# Mutating a minibinder against a histone acetyltransferase

The target is a histone acetyltransferase from bony vertebrates (Euteleostomi), possibly a single domain of the full protein. Enzymes of this class transfer acetyl groups to lysine side chains.

Target sequence: MLGPETNFLSAHSARDEAARLEEQRGVIGFHVIGNSLNQKPNKKILMWLVGLQNVFSHQLPRMPKEYITRLVFDLKHKTLALIKDGRVIGGICFRTFPSQGFTEIVFCAVTSNEQVKGYGTHLMNHLKEYHIKHDILNFFTYADEYAIGYFKKQGFSKEIKIPKTKYVSYIKDYEGATLMGCELIP

Starting design, a 70-residue minibinder: DDDDDEELRELKEKALKLLRKILKPGETSKVLPIKDKKGNIIFAQIDLDEGEVKLYDADSDDDDVDVIRI

Here is the predicted structure of the unmutated complex.
């Protein structure tokens, strides 16, 4: 008789393992990228940012396209990009506030034909590892009604434990969205 | 060449119009994607301090860039 661990081996756990294997074999890749103002822009990085803009626009139709462009190409925002076959299929756009100890997640999406493959969880795990390495141990996001379930599974909660004064003037709400937070454990 | 010059002016105007919509106070430079008439992606690097717009063809492998004074 298998114990409680058999319930842990759900379809989501199997998808997470499959995504890890795809990364180990080089089928998918993860890169933290952003815009820069050096004298010679990296065209590959810029095209990946365009790909991210397109994925976010398709998956977030209520978000104005110009606003997505502004944040994705903003110097203060970075995006963890998921690359498959040289193309962007998903990502998480974020802005760090190191002196305040948190990061705001502003966009999170995977293109429709690549969903339900564990990539959303794998993206979030990579994002957490990245921030732990940079000694930033709190995430905030304004989640729309469709994203609340995803963020709860990633360890986010509507109960914010850090003082409101640490974040309220640094992040802006979105109409119809719920503020959620996640504390990262090293 | 006259058609090319008009196209460059149109791309410059497009880049500046987009910049005015999304530039934050205090920003003097930014790289933005725009599309030409054919739908090709052009990266516009705007630098207000240098008074120029650099246009990069997304499909080019080299540093071939058009520079336009603002």
């Amino acid at each position: 008789m298998l114990g409680p661990e058999t319930n842990f081996l759900s379809a989501h756990s199997a998808r997470d393992e499959a995504a890890r294997l795809e990364e180990q074999r080089g089928v998918i890749g993860f890169h933290v990228i952003g815009n820069s103002l050096n004298q010679k822009p990296n065209k590959k990085i810029l095209m990946w940012l365009v790909g991210l803009q397109n994925v976010f626009s398709h998956q977030l139709p209520r978000m104005p396209k110009e606003y997505i462009t502004r944040l994705v190409f903003d110097l203060k925002h970075k995006t963890l990009a998921l690359i498959k076959d040289g193309r962007v299929i998903g990502g998480i756009c974020f802005r760090t506030f190191p002196s305040q100890g948190f990061t705001e997640i502003v966009f999170c999406a995977v293109t429709s034909n690549e969903q339900v493959k564990g990539y959303g969880t794998h993206l979030m795990n990579h994002l957490k590892e990245y921030h732990i390495k940079h000694d930033i141990l709190n995430f905030f996001t304004y989640a729309d009604e469709y994203a609340i379930g995803y963020f709860k599974k990633q360890g986010f909660s509507k109960e914010i434990k850090i003082p409101k004064t640490k974040y309220v003037s640094y992040i802006k709400d979105y109409e119809g969205a719920t503020l959620m937070g996640c504390e990262l454990i090293p | 060449d006259d058609d090319d010059d008009e196209e460059l002016r149109e791309l410059k105007e497009k880049a500046l119009k987009l910049l005015r919509k999304i530039l934050k106070p205090g920003e003097t430079s930014k790289v933005l994607p725009i599309k030409d008439k054919k739908g090709n992606i052009i990266f516009a690097q705007i630098d207000l301090d240098e008074g120029e717009v650099k246009l990069y063809d997304a499909d080019s492998d080299d540093d071939d860039v058009d520079v336009i004074r603002i």

The site considered here comprises a target loop from N35 to P41, a helical stretch from K43 to Q53, another from E66 to F73, and the following loop, which carries D74 and K76.

All structures and changes in binding described here are computed by a model that evaluates predicted interfaces, and none is measured. Each candidate is made from the incumbent, the best design so far, and compared with it. Mutations carry forward only when their candidate becomes the incumbent. The starting design, which has no reliably predicted position on the target, is the first incumbent.

## Candidate 1: V31K

V31, in the binder's first strand, has no assignable target partner when lysine replaces it. The mutation is predicted to diminish binding. The candidate cannot be placed reliably either, so no contact explains the decline, and the starting design remains the incumbent.

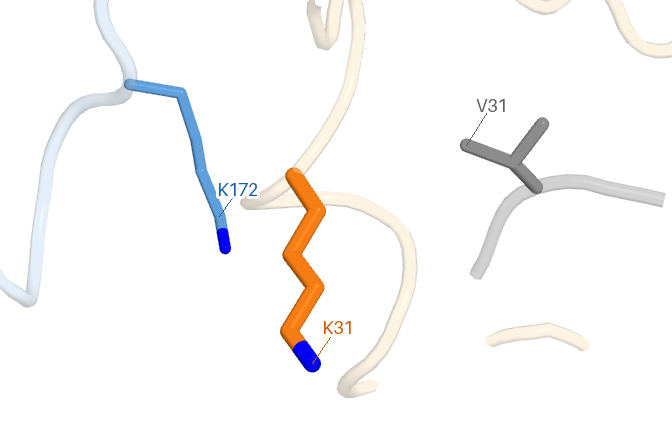
V31K with target K172, the old binder laid onto the new pose; close-ups show the old side chain in gray, the new one in orange and target residues in blue. In every panel, a dashed line is a polar contact in that particular model; only those that persist from model to model count as bonds in the text.

## Candidate 2: I22W, K24E and S60G

I22 in the binder's first helix becomes tryptophan, while loop residues K24 and S60 become glutamate and glycine. None has a defined contact beforehand. The modelled interface improves, and this candidate becomes the incumbent.

The binder now adopts a definite position. W22 packs against target E66, T69 and R70, the backbone of G60 hydrogen-bonds to target K43, and E24 lies near the similarly charged target D74. The broad indole ring plausibly anchors one helix against the other, and glycine may let the loop turn toward the target, but their contributions cannot be separated.

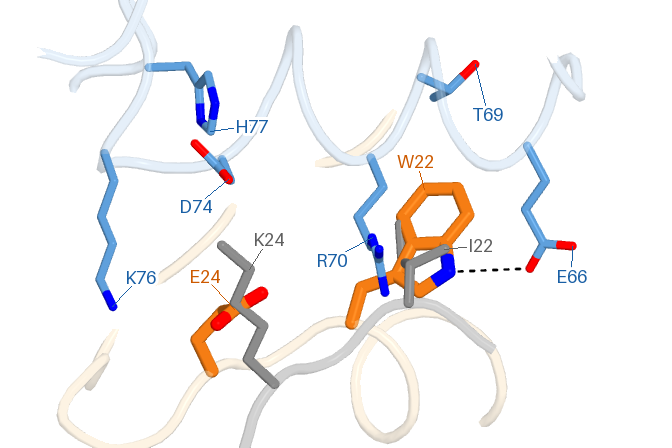
I22W and K24E with target E66, T69, R70, D74, K76 and H77.

## Candidate 3: E24G, K30Q and F43W

In the incumbent, E24 neighbours target D74, first-strand K30 grazes target L37 and D74, and second-strand F43 rests on target L46, M47 and V50. With glycine, glutamine and tryptophan in their respective places, predicted affinity decreases sharply. No dependable binding mode remains. Tryptophan may be too large for the hydrophobic patch that accommodates phenylalanine, although either accompanying mutation could be responsible.

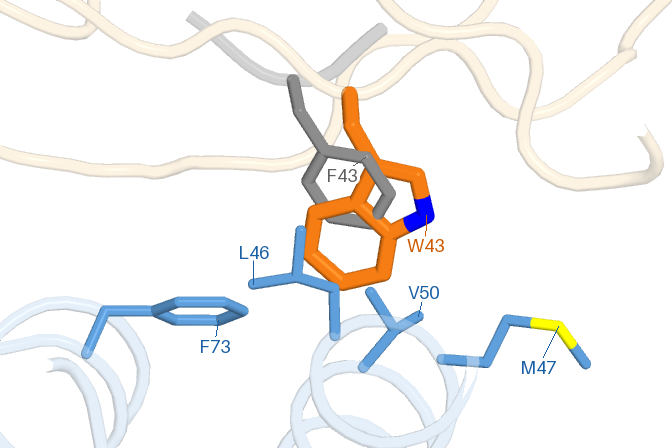
F43W with target L46, M47, V50 and F73.

## Candidate 4: V31Q, Q45R and D59E

Binder V31 lies against target L46 and hydrogen-bonds through its backbone to target N35. Q45, in the second strand, meets target P41, whereas loop residue D59 has no persistent partner. Together the mutations are predicted to boost binding, and all are carried forward.

Q31 keeps the valine's contacts, adds a side-chain hydrogen bond to target N35 and packs against target L37. R45 hydrogen-bonds to the backbone of target S36 and Q39 while lying along L37 and P41. E59 stays unengaged. Elsewhere, binder K30 and D63 form salt bridges with target D74 and K40 respectively, and binder E27 approaches the like charge of D74. Long polar side chains probably suit the target loop because they can both cover its nonpolar residues and reach its hydrogen-bonding groups, though no mutation is isolated here.

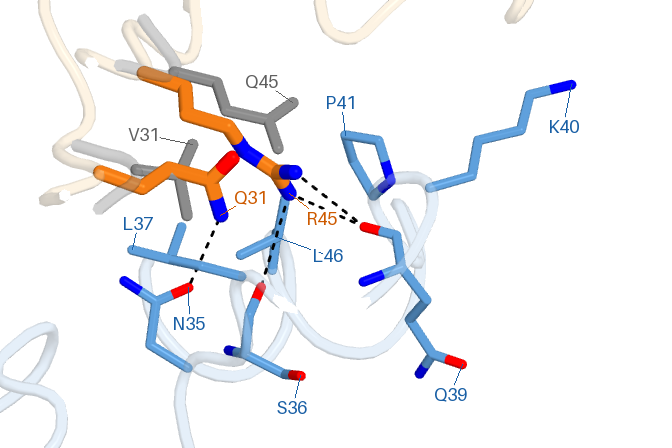
V31Q and Q45R with target N35, S36, L37, Q39, K40, P41 and L46.

## Candidate 5: R9E

This mutation reverses the charge of R9, a first-helix residue with no lasting target contact. The candidate is expected to be a stronger binder and becomes the incumbent. E9 does not engage the target either, and the binder loses both the packing of L32 against target F73 and the salt bridge from D62 to target K43. The contacts do not account for the gain.

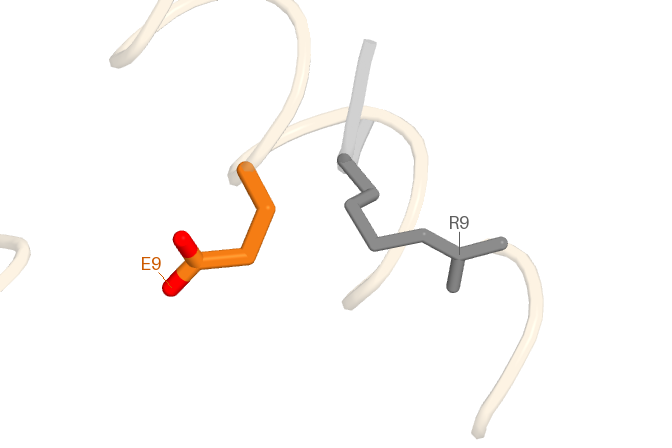
R9E, with no target residue near enough to draw.

## Candidate 6: E24D, I41K and G60D

Binder E24 sits near target D74, second-strand I41 packs against target M47 and V50, and the G60 backbone bonds to target K43. When all three are mutated, the modelled interaction gets much weaker, and the binder's placement becomes uncertain. Lysine would bring a charge onto a hydrophobic surface, and aspartate could restrict the glycine loop. Either is a plausible cause.

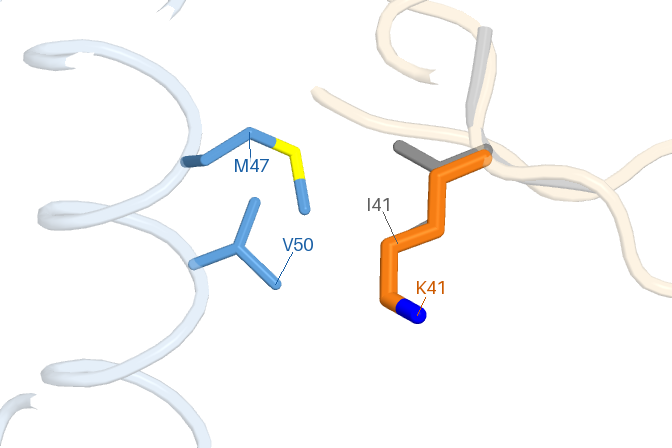
I41K with target M47 and V50.

## Candidate 7: W22N, E24W and D57Q

The residues replaced are W22, which lies on target E66 and R70, E24 beside target D74, and third-strand D57, whose backbone bonds to target K43. The modelled interface deteriorates severely, leaving no trustworthy pose. Asparagine offers far less packing surface than tryptophan, and a ring at position 24 may be unable to stand in for it, but the individual effects are unresolved.

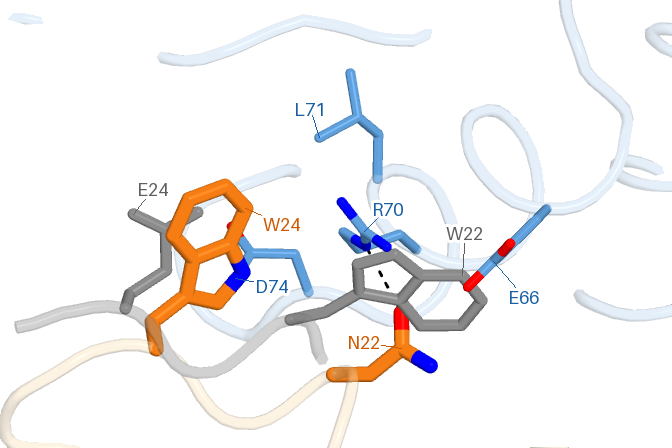
W22N and E24W with target E66, R70, L71 and D74.

## Candidate 8: D61P

Proline replaces D61, a binder loop residue whose backbone hydrogen-bonds to target K43. Predicted affinity decreases, and the incumbent stands. P61 only brushes that lysine, while binder D62 gains a salt bridge to it. In this setting, the new charge pair appears not to make up for the lost backbone bond.

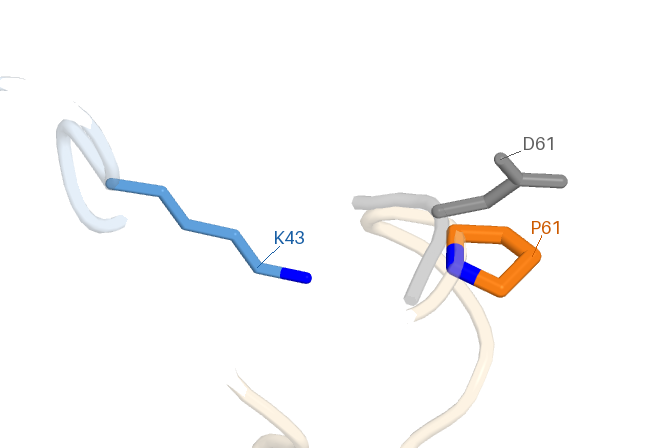
D61P with target K43.

## Candidate 9: S29A, K30S and D61P

In the first strand, S29 lightly touches target L37, and K30 now only skims target L37 and D74. Their mutations are combined with proline at D61, whose backbone bonds to target K43. The modelled interaction gets stronger, and all three mutations pass into the incumbent.

A29 makes glancing contact with target L37 and L75, as S30 does with L37. This time P61 preserves the backbone bond to target K43, alongside a salt bridge from binder D62. Because D61P alone is unfavorable, the gain seems to depend on one or both strand mutations, perhaps because smaller side chains fit better beside target L37.

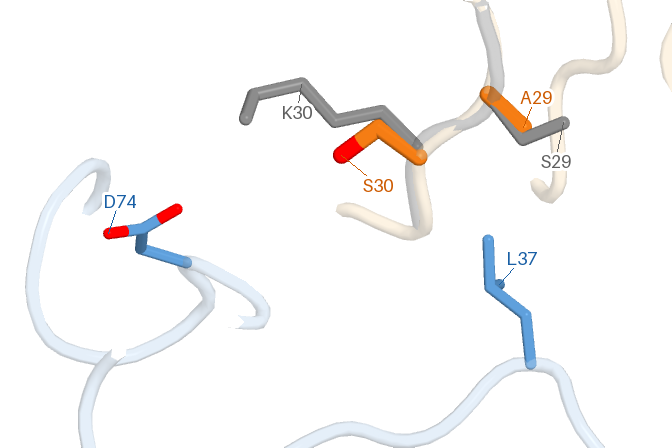
K30S and S29A with target L37 and D74.

## Candidate 10: Q31F, D57L and D62S

Binder Q31 hydrogen-bonds to target N35 and the S36 backbone, and packs against target L46. D57 and D62 hold target K43 through a backbone bond and a salt bridge respectively. This combination is expected to be a far weaker binder, and it cannot be positioned with confidence. Phenylalanine cannot reproduce the hydrogen bonds of the glutamine amide, a likely cost, though the other mutations may add to it.

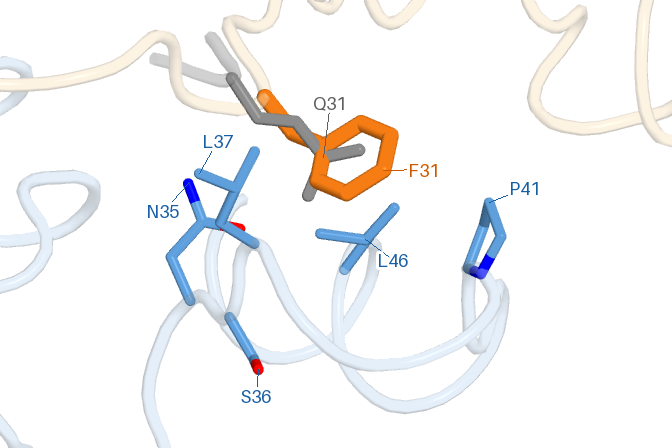
Q31F with target N35, S36, L37, P41 and L46.

## Candidate 11: R45N

Binder R45, which bonds to the backbone of target S36 and Q39 and lies along L37 and P41, becomes asparagine. The mutation is predicted to diminish binding greatly. N45 makes no stable target contact, and binder E24 no longer sits near target D74. Asparagine can donate hydrogen bonds but is presumably too short to reach the loop, which suggests that arginine's length, and perhaps its charge, matters here.

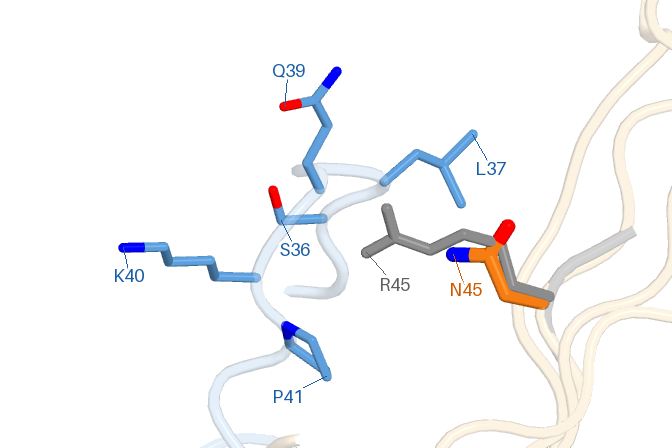
R45N with target S36, L37, Q39, K40 and P41.

## Candidate 12: K21F and E27F

Phenylalanine replaces both first-helix K21, in marginal contact with target R70, and loop residue E27, near the like charge of target D74. Predicted affinity decreases steeply, and the complex loses its defined arrangement. Any relief of repulsion is apparently outweighed, possibly because aromatic rings are poorly suited to this charged edge of the site.

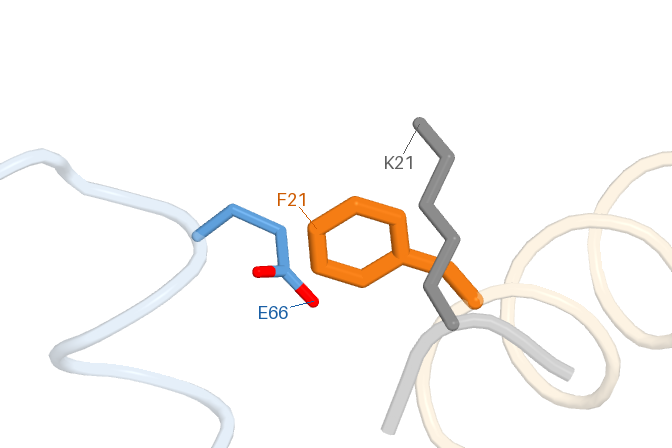
K21F with target E66.

## Candidate 13: A58P

A58 is a binder loop residue that just reaches target K43 and M47. With proline in its place, the modelled interface deteriorates markedly. P58 actually packs more fully against target M47, so the contacts do not explain the loss. Proline may constrain the backbone unfavorably at this point in the loop.

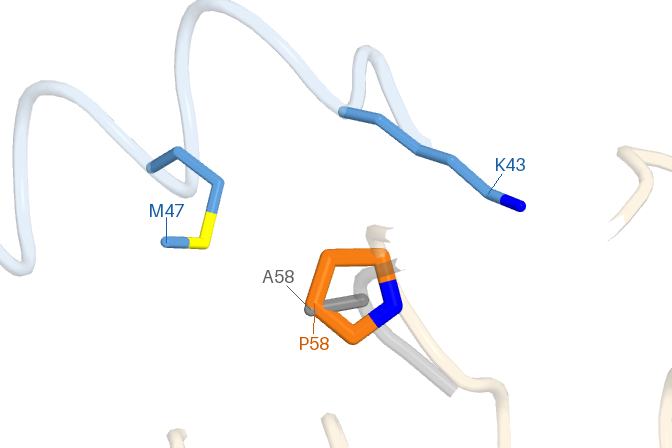
A58P with target K43 and M47.

## Candidate 14: G60E

Glutamate replaces binder G60, whose backbone hydrogen-bonds to target K43. The result is expected to be a much weaker binder, with no reliable docking position. Although an acid near a lysine might seem attractive, the loop probably needs the backbone freedom or close approach that glycine allows. This reading also fits candidate 6, which contains G60D.

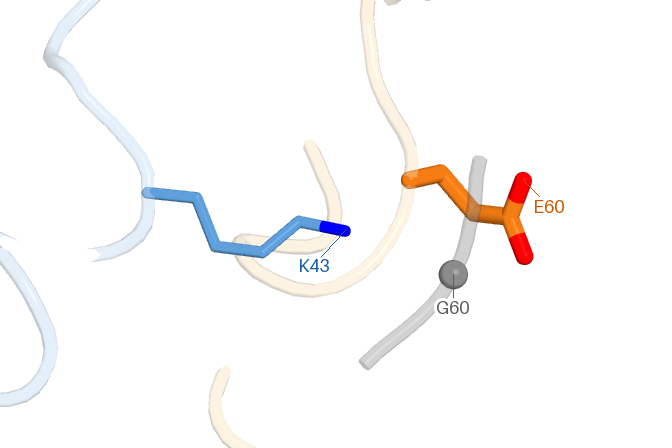
G60E with target K43.

## Candidate 15: K21D, A29L and G60D

Binder K21 grazes target R70, A29 lightly meets target L37 and L75, and G60 bonds through its backbone to target K43. The modelled interaction gets far weaker when they are mutated together, and no new contacts can be assigned. Given the effect of G60E, losing the glycine may be sufficient, but the other mutations could contribute.

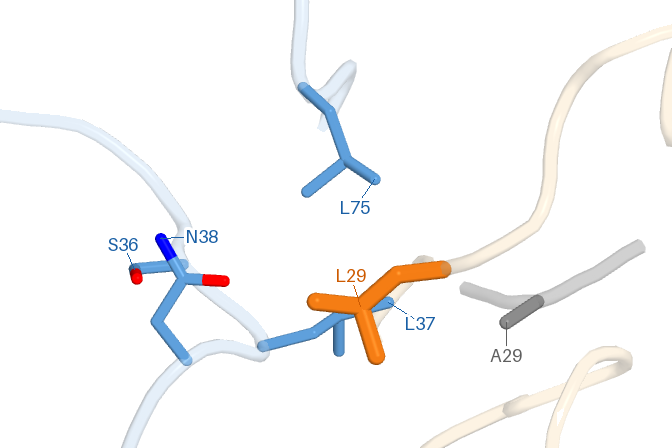
A29L with target S36, L37, N38 and L75, the variant laid onto the earlier design's pose.

## Candidate 16: L32F and D57P

First-strand L32, which scarcely reaches target F73, becomes phenylalanine, and D57, backbone-bonded to target K43, becomes proline. Predicted affinity increases, making this candidate the incumbent.

F32 packs against target F73, and P57 retains the backbone bond. Binder Q31 and P33 gain packing with target L37 and V50 respectively, while the salt bridge from D62 to target K43 disappears. The aromatic ring plausibly fills space that leucine leaves open, and proline may steady the approach to the loop, but neither is tested alone.

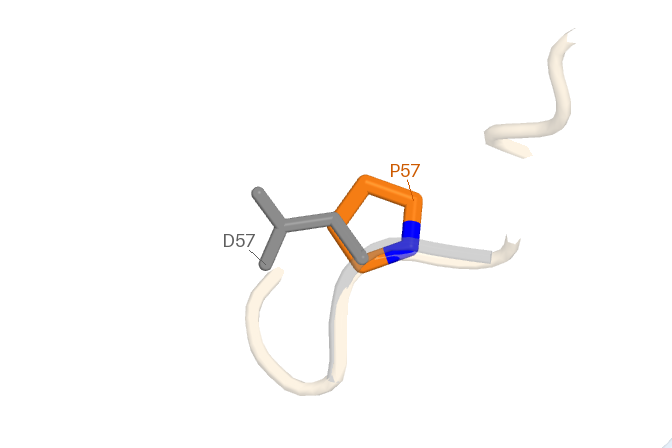
D57P, with no target residue near enough to draw.

## Candidate 17: A29L

Binder A29, now in light contact with target L37 only, is enlarged to leucine. The mutation is predicted to diminish binding substantially. L29 packs against target L37, and binder Q31 gains packing with target P41, so the contacts offer no clear explanation. The added bulk may disturb how the strand sits against the target.

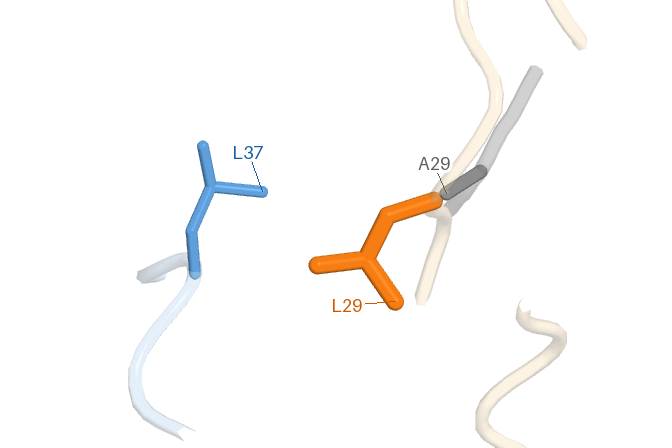
A29L with target L37.

## Candidate 18: D1S, L23R and N40R

Binder D1 and L23 lie in loop regions and N40 in the second strand, all without a consistent target partner. Predicted affinity is essentially unchanged, and the incumbent is retained. The new residues also stay clear of the target, which probably explains the tolerance, although binder K21 gains packing against target E66.

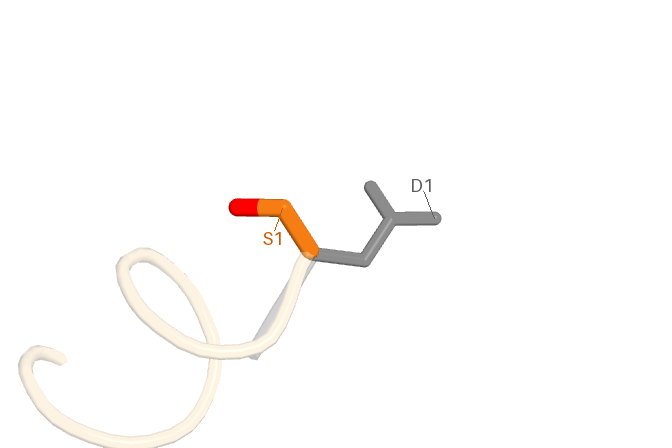
D1S, with no target residue near enough to draw.

## The accumulated mutations and what the predictions favor

The best design is candidate 16, which is expected to be a far stronger binder than the start and has a confidently modelled interface. It carries R9E, I22W, K24E, S29A, K30S, V31Q, L32F, Q45R, D57P, D59E, S60G and D61P.

Final sequence: DDDDDEELEELKEKALKLLRKWLEPGETASQFPIKDKKGNIIFARIDLDEGEVKLYPAEGPDDDVDVIRI

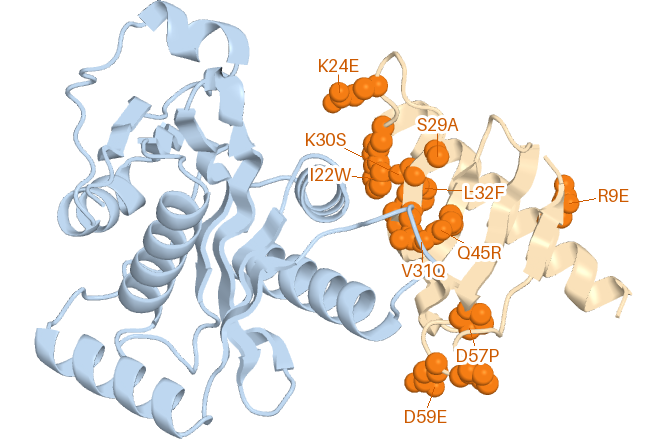
The whole final complex, with the target in pale blue, the binder in pale orange and side chains that differ from the start as orange spheres.

Against the target loop from N35 to P41, the predictions favor long hydrogen-bonding side chains: glutamine at binder position 31 and, with more direct evidence, arginine at 45. Against the target helices they favor nonpolar and aromatic packing. Binder I41 and F43 cover the patch formed by target L46, M47 and V50, binder F32 and P33 meet target F73, and binder W22 lies across target E66, T69 and R70.

Target K43 is held by the backbone of binder P57, G60 and P61, with glycine strongly preferred at 60. At the edge of the final modelled interface, binder K21 forms a salt bridge with target E66, and binder E24 with target R70 and K76, although neither position is tested alone.

The predictions disfavor shortening binder R45, placing an acid at 60, enlarging A29 to leucine and introducing proline at 58. On the less certain evidence of combined mutations, they also disfavor a charge at 41, tryptophan at 43, phenylalanine at 31 and a small polar residue at 22. Extra packing does not by itself raise predicted affinity, and the value of a proline depends on both its position and the mutations that accompany it.